How does a small helical protein hold on to a face made mostly of β-strands, where small nonpolar side chains lie among acids, histidines and other polar groups? It has to cover the greasy parts while giving partners to the polar groups it shields from water. That is the problem posed by this site on a DUF3168 domain-containing protein from Aurantimonas coralicida.

The target: MDRREDILVRLLAVLKTVGAATVERNLQVADDGNFPALQMMDGDEEADDSPFGRARPANAPNMIAMTPHVHILLGEVPEDVGSELNRWRARLLKAVLNDTALGNLVTTNGEIRYEALAVSLQRGRQIIGEMGIVFTFVYPLKPAEL

Our starting binder, a 72-residue minibinder: SKFLEMLDEFKHNSRQALADAALIQKNFDIFANAVAEGKSKETIEKARAQVEKYIRKAGHPEMLKEFEKEYS

Here is the predicted structure of the unmutated complex.
């Protein structure tokens, strides 16, 4: 069982339920203007530094903090872009933070956190709004399960 | 890459820095892919400008200098 991959696969599946026109994982090209779009980046992870340091037992579980990013992209007139970004933000946070399958994947010792977001608006006749949202998934890495 | 090391260090400064770094990282990935696949000069320069925009938005002038040095 690769819990990192299972969490990311489930996260992508949750994103596909919120009604965006496109949903992509690790897309490495600029958007094609097919909005609203959700783009998920797998993100980095960090292991907890054990107090045992380099003497860590071979099968001791690490708690992992993984930080995927989810980006909302949309085009709107200036008076609507802020409210529309916030509508999609609310749908996305509700879908991710309340998903029981994601909750089961991080286990009872883990957690799912909303961390922060950053907003960018690109000027033009229509404003392109982007909101990058970071989540933290805390889960156990159990070497025996790999 | 010293730019990517600076980005990794920056994202740990605060929760806001983590989100700012997410925007920088996504746009850097688009830029790096455009270069690796040999996209047009126009496509590469648009992607470069987006990376620079988000580094400026994050208020990190040293990272901007290093990005421009390494990827000019």

Every structure and every effect on binding here is computed, and none is measured.

The binder lays helix 2 across the strands, with helix 1 reaching the target's D44 and E46, and helix 3 meeting its S120. Replacements are always in the binder, and we compare each mutant with the best design so far, the parent.

## Alanine 19 to leucine

Owing to A19L, the predicted complex weakens sharply. In the parent, A19 of helix 2 rests against the target's A116, L117 and A118. With leucine there, the binder cannot be placed reliably at all. The likely reason is space: where a helix lies this close to a strand, a methyl group fits and a branched side chain may push the two apart. We keep alanine.

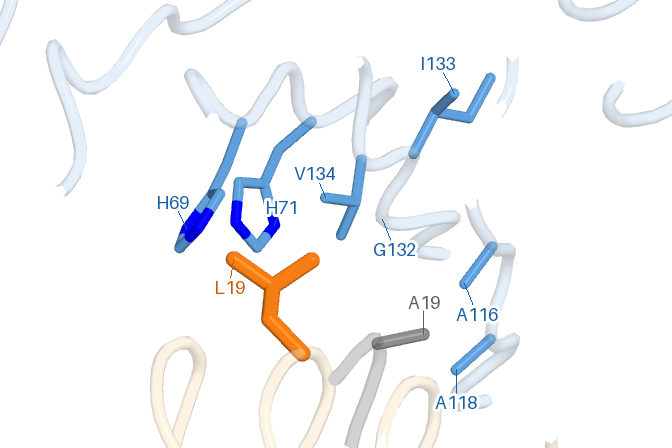
A19L near the target's A116, A118 and V134, with the old side chain in gray, the new one in orange and target residues in blue. The close-ups each come from a single predicted structure, whose polar contacts are dashed; the text counts only contacts that most of the models share.

## Lysine 26 to histidine

For the K26H mutant, the interface is predicted to bind worse. K26, on helix 2, hydrogen-bonds to the target's Q39, lies against H71 and forms a salt bridge with E130. Histidine is shorter and mostly uncharged, so it probably cannot do these jobs. The binder adopts a different pose, with H26 against the target's A116, and we stay with lysine.

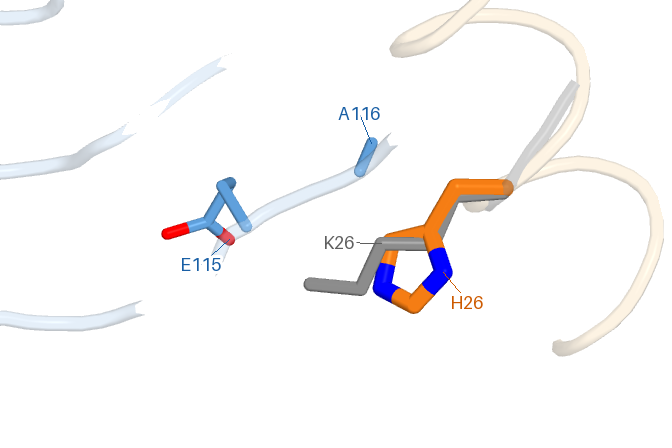
K26H with the target's E115 and A116, the old binder superimposed on the new pose.

## Glycine 59 to glutamate

G59E leaves predicted binding essentially unchanged. This loop position makes no lasting contact with the target as either residue. Elsewhere, the binder's R15 gains a salt bridge to the target's E115 while L18 loses touch with it, and K26 settles against the target's Q39. These shifts bring no net benefit, and the parent stands.

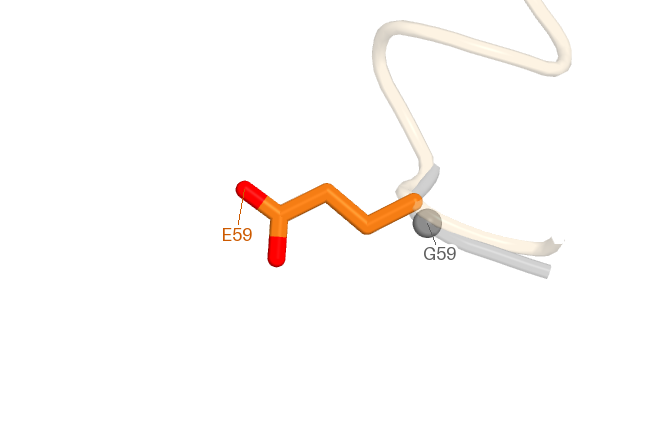
G59E, with no target residue near enough to be drawn.

## Positions 8 and 54

Binding by the D8E/Y54W mutant is predicted to trail that of the parent. On helix 1, E8 sits near the target's D44 just as D8 did, so like charges still face each other. On helix 3, Y54 hydrogen-bonds to the target's S120 and E130, whereas tryptophan only leans on them and on V119. The binder's H12 also loses its hydrogen bond to the target's E46, and L18 and L23 lose some packing. Giving up the tyrosine hydroxyl is a plausible cost, but we cannot separate the two replacements. Neither is kept.

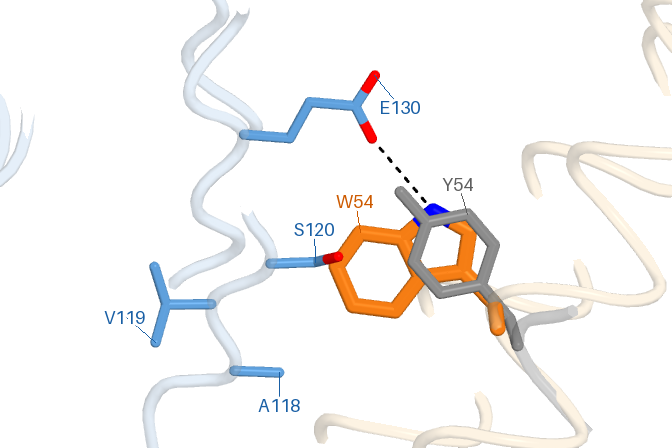
Y54W beside the target's A118, V119, S120 and E130.

## Positions 22 and 23

Where A22I/L23K is made, predicted affinity falls steeply. In the parent's helix 2, A22 touches the target's H69, and L23 covers A118 and part of E130. The mutant has no dependable docked structure. Isoleucine may crowd the histidine, and lysine may bring a charge where a nonpolar group is needed. Either could be responsible, and we drop both.

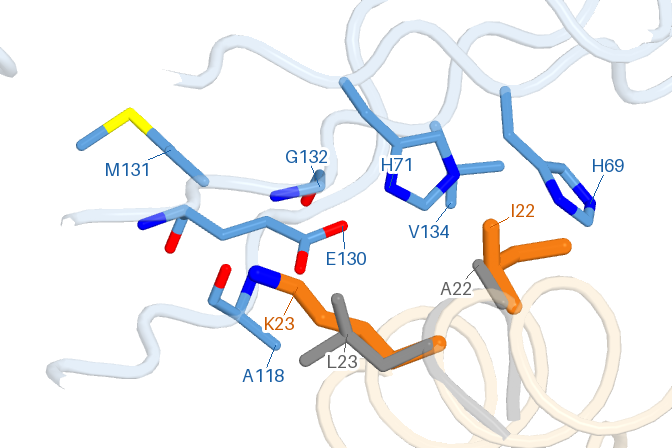
A22I/L23K superimposed on the parent's pose, near the target's H69, H71, A118 and E130.

## Isoleucine 30 to valine

With I30V, the predicted complex holds about as well as before. I30, on helix 2, lies along the target's loop at Q28, V29 and A30, while the smaller valine touches the target's L27 instead. The binder's N33 lets go of the target's Q28, and H12 of E46, but the binder's N27 gains a hydrogen bond to the target's E130. The losses may be minor or may be offset. Isoleucine stays.

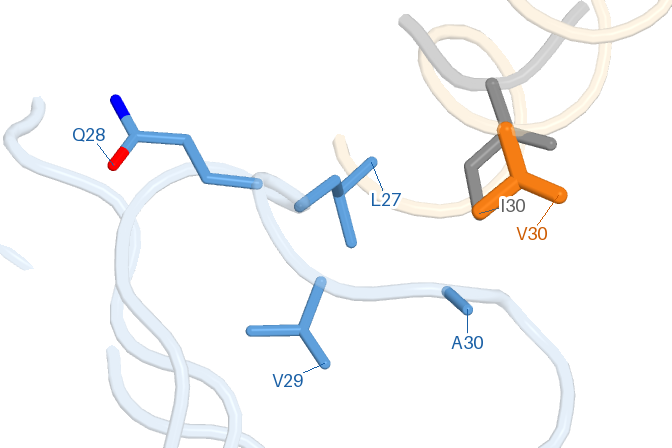
I30V against the target's L27, Q28, V29 and A30.

## Leucine 23 to asparagine

For the L23N mutant, the interface is predicted to bind far worse. Leucine's packing on the target's A118 and E130 gives way to a binder with no trustworthy placement. This time position 23 changes alone. Asparagine is roughly leucine's shape but polar, which suggests that this spot needs a nonpolar surface. We keep leucine.

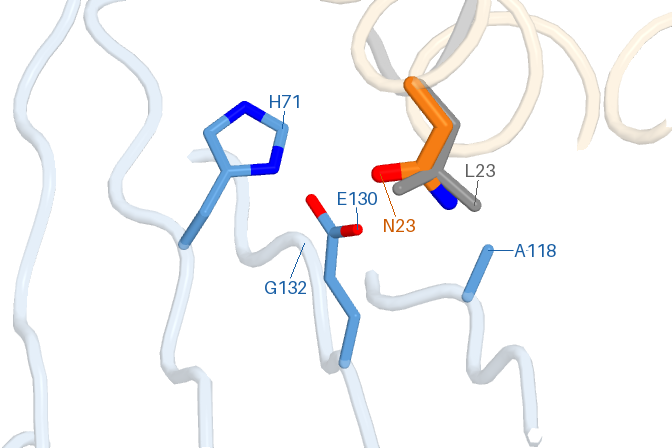
L23N near the target's H71, A118, E130 and G132.

## Asparagine 27 to histidine

N27H strengthens predicted binding to the target. The parent's N27, on helix 2, has no steady partner, whereas histidine hydrogen-bonds to the target's E130. Its ring probably holds a donor within easier reach of the carboxylate. The salt bridge from the binder's R15 to the target's E115 also appears, though we saw that with G59E and it brought no gain. This mutant becomes the parent.

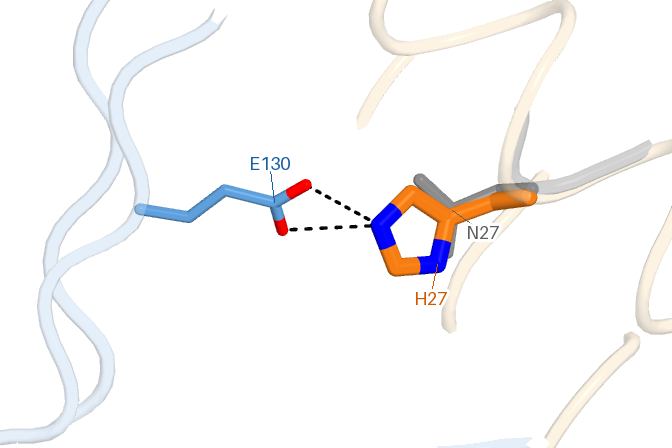
N27H beside the target's E130.

## Lysine 53 to isoleucine

Binding by the K53I mutant is predicted to resemble that of the parent. K53, on helix 3, hydrogen-bonds to the target's S120. Isoleucine cannot, and only grazes Q122, to which the binder's Y54 now forms a hydrogen bond. The lysine's bond therefore seems dispensable, or easily compensated. The replacement is not carried forward.

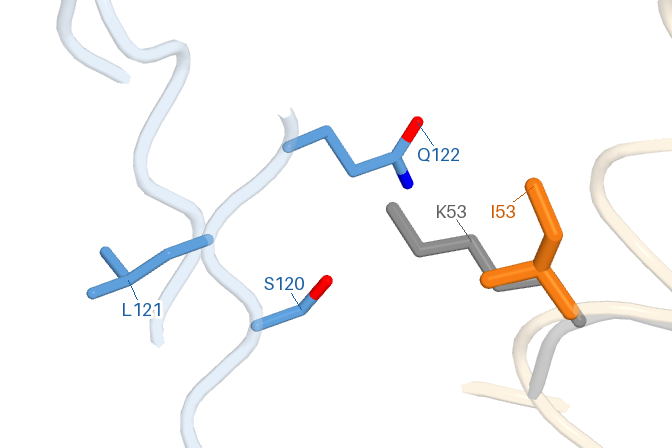
K53I near the target's S120, L121 and Q122.

## Positions 12 and 27

Where H12N/H27D is made, predicted affinity drops a long way. On helix 1, N12 fails to keep histidine's hydrogen bond to the target's E46. On helix 2, D27 puts a negative charge beside the target's E130, where there had been a donor, and K26 loses its packing on the target's M41. Repulsion is the natural suspect, since I30V lost the E46 bond without net harm, but neither replacement is tested alone. Both histidines stay.

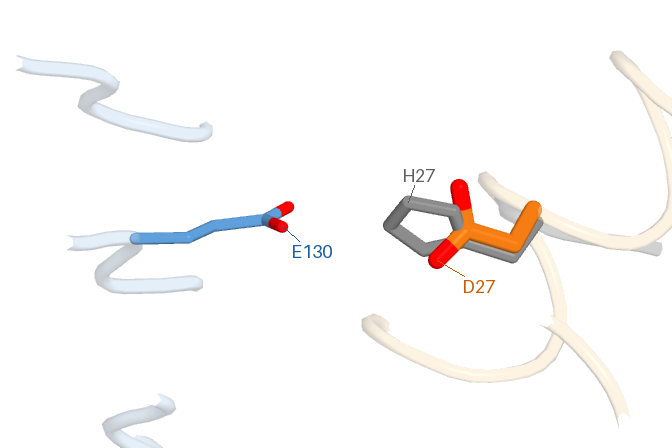
H27D beside the target's E130.

## Positions 36 and 57

Owing to A36R/K57E, the predicted complex strengthens. A36, on helix 2, has no regular contact, and the much longer arginine reaches the target's Q28 with a hydrogen bond. On helix 3, K57 bonds to the backbone of the target's V119 and rests on S120, while E57 hydrogen-bonds to S120. The binder's Y54 gives up its own bond to that serine, and H27 now also packs against the target's E130. We cannot say which replacement earns the gain, and both enter the new parent.

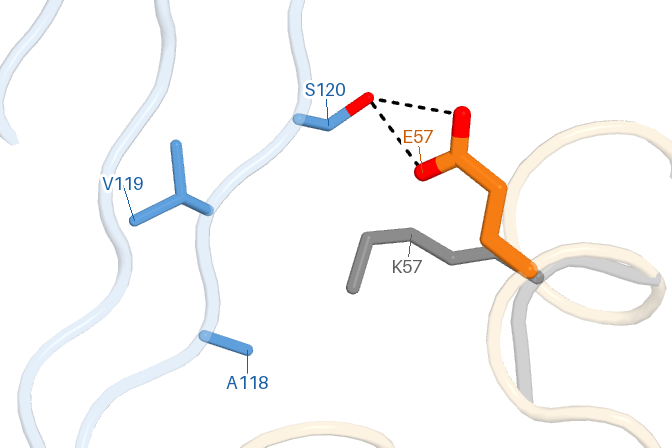
K57E near the target's A118, V119 and S120.

## Lysine 11 to phenylalanine

K11F makes for a much weaker interface in the prediction. K11, on helix 1, forms a salt bridge with the target's D44. Phenylalanine abandons it and lies against the target's H69, which appears to be a poor trade. Remember that the binder's D8 is also near D44, so the lysine may be easing that repulsion too. We keep it.

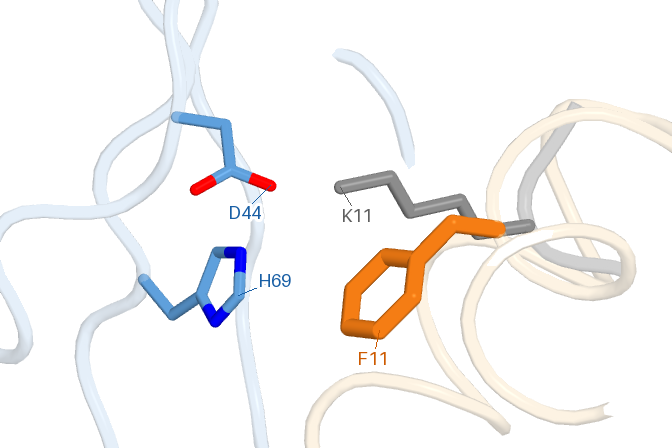
K11F with the target's D44 and H69.

## Leucine 23 to phenylalanine

L23F weakens predicted binding to the target. The ring keeps leucine's contacts with the target's A118 and E130 and spreads onto H71, S120 and G132. But look at the binder's neighboring residues: H27 loses its hold on E130, and Y54 trades its hydrogen bond to E130 for one to S120. The extra bulk seems to disrupt the polar contacts around that glutamate, so leucine remains.

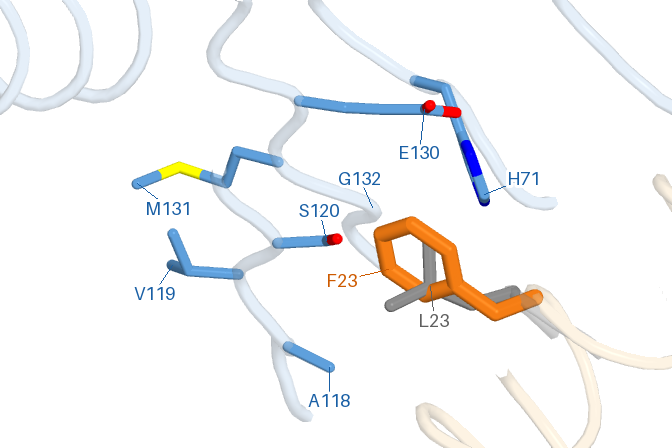
L23F among the target's H71, A118, S120, E130 and G132.

## Isoleucine 30 to leucine

Binding by the I30L mutant is predicted to match the parent's closely. Leucine still covers the target's Q28, V29 and A30 and adds L27, while the binder's R36 loses its hydrogen bond to Q28. Taken with the valine result, this suggests a loop that accepts several aliphatic shapes. The parent is unchanged.

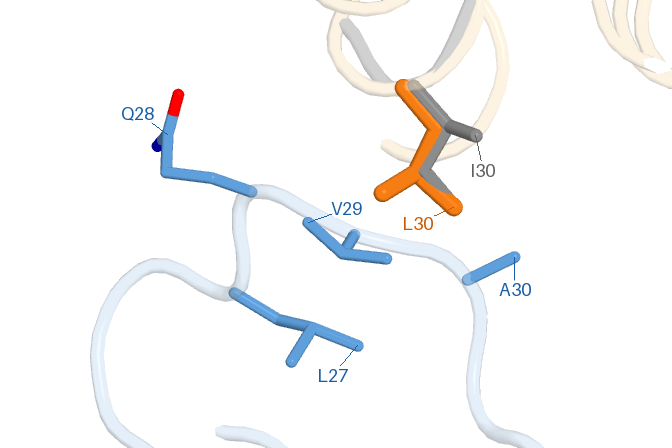
I30L against the target's L27, Q28, V29 and A30.

## Leucine 23 to tyrosine

Where L23Y is made, predicted affinity falls heavily. Tyrosine covers the same enlarged patch as phenylalanine and also hydrogen-bonds to the target's backbone at A118, E130, M131 and G132. Yet the binder's H27 again loses the target's E130, and A19 lifts off A118, although Y54 regains its bond to S120. The added contacts probably do not repay the cost of wedging in a large ring and burying its hydroxyl. We keep leucine.

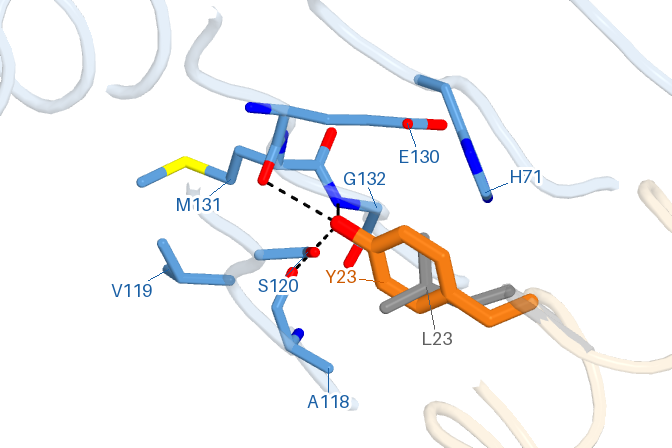
L23Y among the target's H71, A118, E130, M131 and G132.

## Lysine 26 to alanine

Owing to K26A, the predicted complex is greatly weakened. In this parent, K26 runs across the target's M41 and H71, hydrogen-bonds to Q39 and pairs with E130. Cut it back to a methyl group and no convincing pose remains. Together with K26H, this suggests that the site needs a long side chain with a positive tip. Lysine stays.

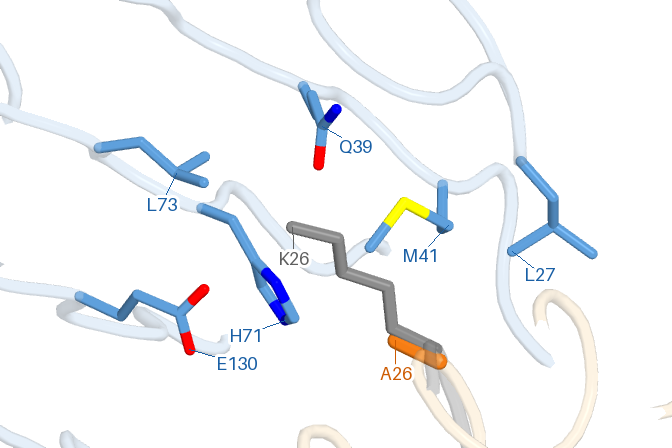
K26A near the target's Q39, M41, H71 and E130.

## Tyrosine 54 to lysine

For the Y54K mutant, the interface is predicted to bind better. Y54 rests on the target's S120 and hydrogen-bonds to E130. Lysine keeps that packing, adds a hydrogen bond to S120 and meets E130 with a salt bridge. Along helix 3, K53 moves its hydrogen bond from the target's S120 to the backbone of L121, and E57 settles against S120. A flexible, positive donor seems to suit this acidic spot better than an aromatic ring, and we keep it.

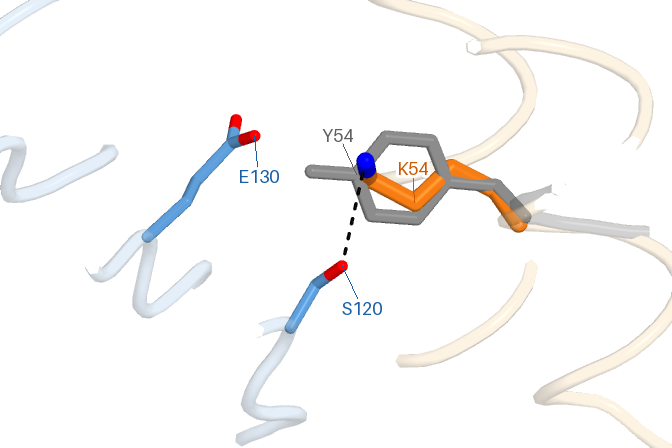
Y54K beside the target's S120 and E130.

## What this target asks of a binder

The best design carries N27H/A36R/Y54K/K57E. It is predicted to bind far better than the starting binder, and its interface is modelled with confidence.

Its sequence: SKFLEMLDEFKHNSRQALADAALIQKHFDIFANAVREGKSKETIEKARAQVEKKIREAGHPEMLKEFEKEYS

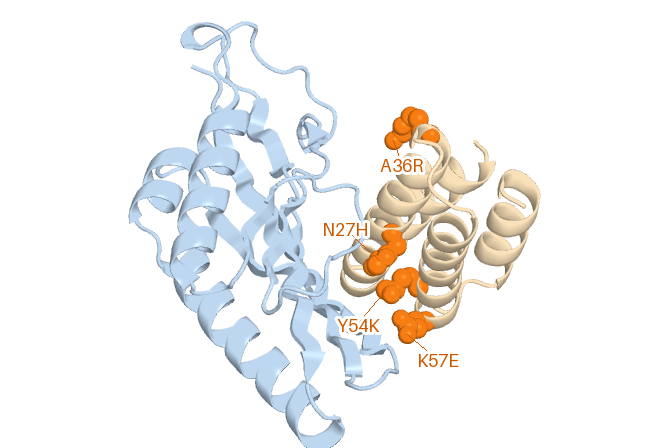
The final complex, with the target in pale blue, the binder in pale orange and the side chains that differ from the start as orange spheres.

The predictions favor a close nonpolar fit between helix 2 and the strands around the target's A118: alanine at binder position 19 and leucine at 23. Alanine at 22 is the cautious choice, since it was never changed alone. Position 30 is more forgiving and takes isoleucine, valine or leucine.

Around that core, they favor positive charges and hydrogen-bond donors facing the target's acids. The binder's K26, H27 and K54 converge on the target's E130, and K11 pairs with D44. R36 and E57 are favored as a pair, though only E57 keeps a steady contact in the final complex, with the target's S120. Positions 53 and 59 made little difference in the replacements tried.

The predictions argue against added bulk at 19, polar or aromatic residues at 23, and giving up the lysines at 11 and 26. An acid facing the target's E130 is probably best avoided too. Above all, they favor side chains that fit without displacing the polar partners of that glutamate.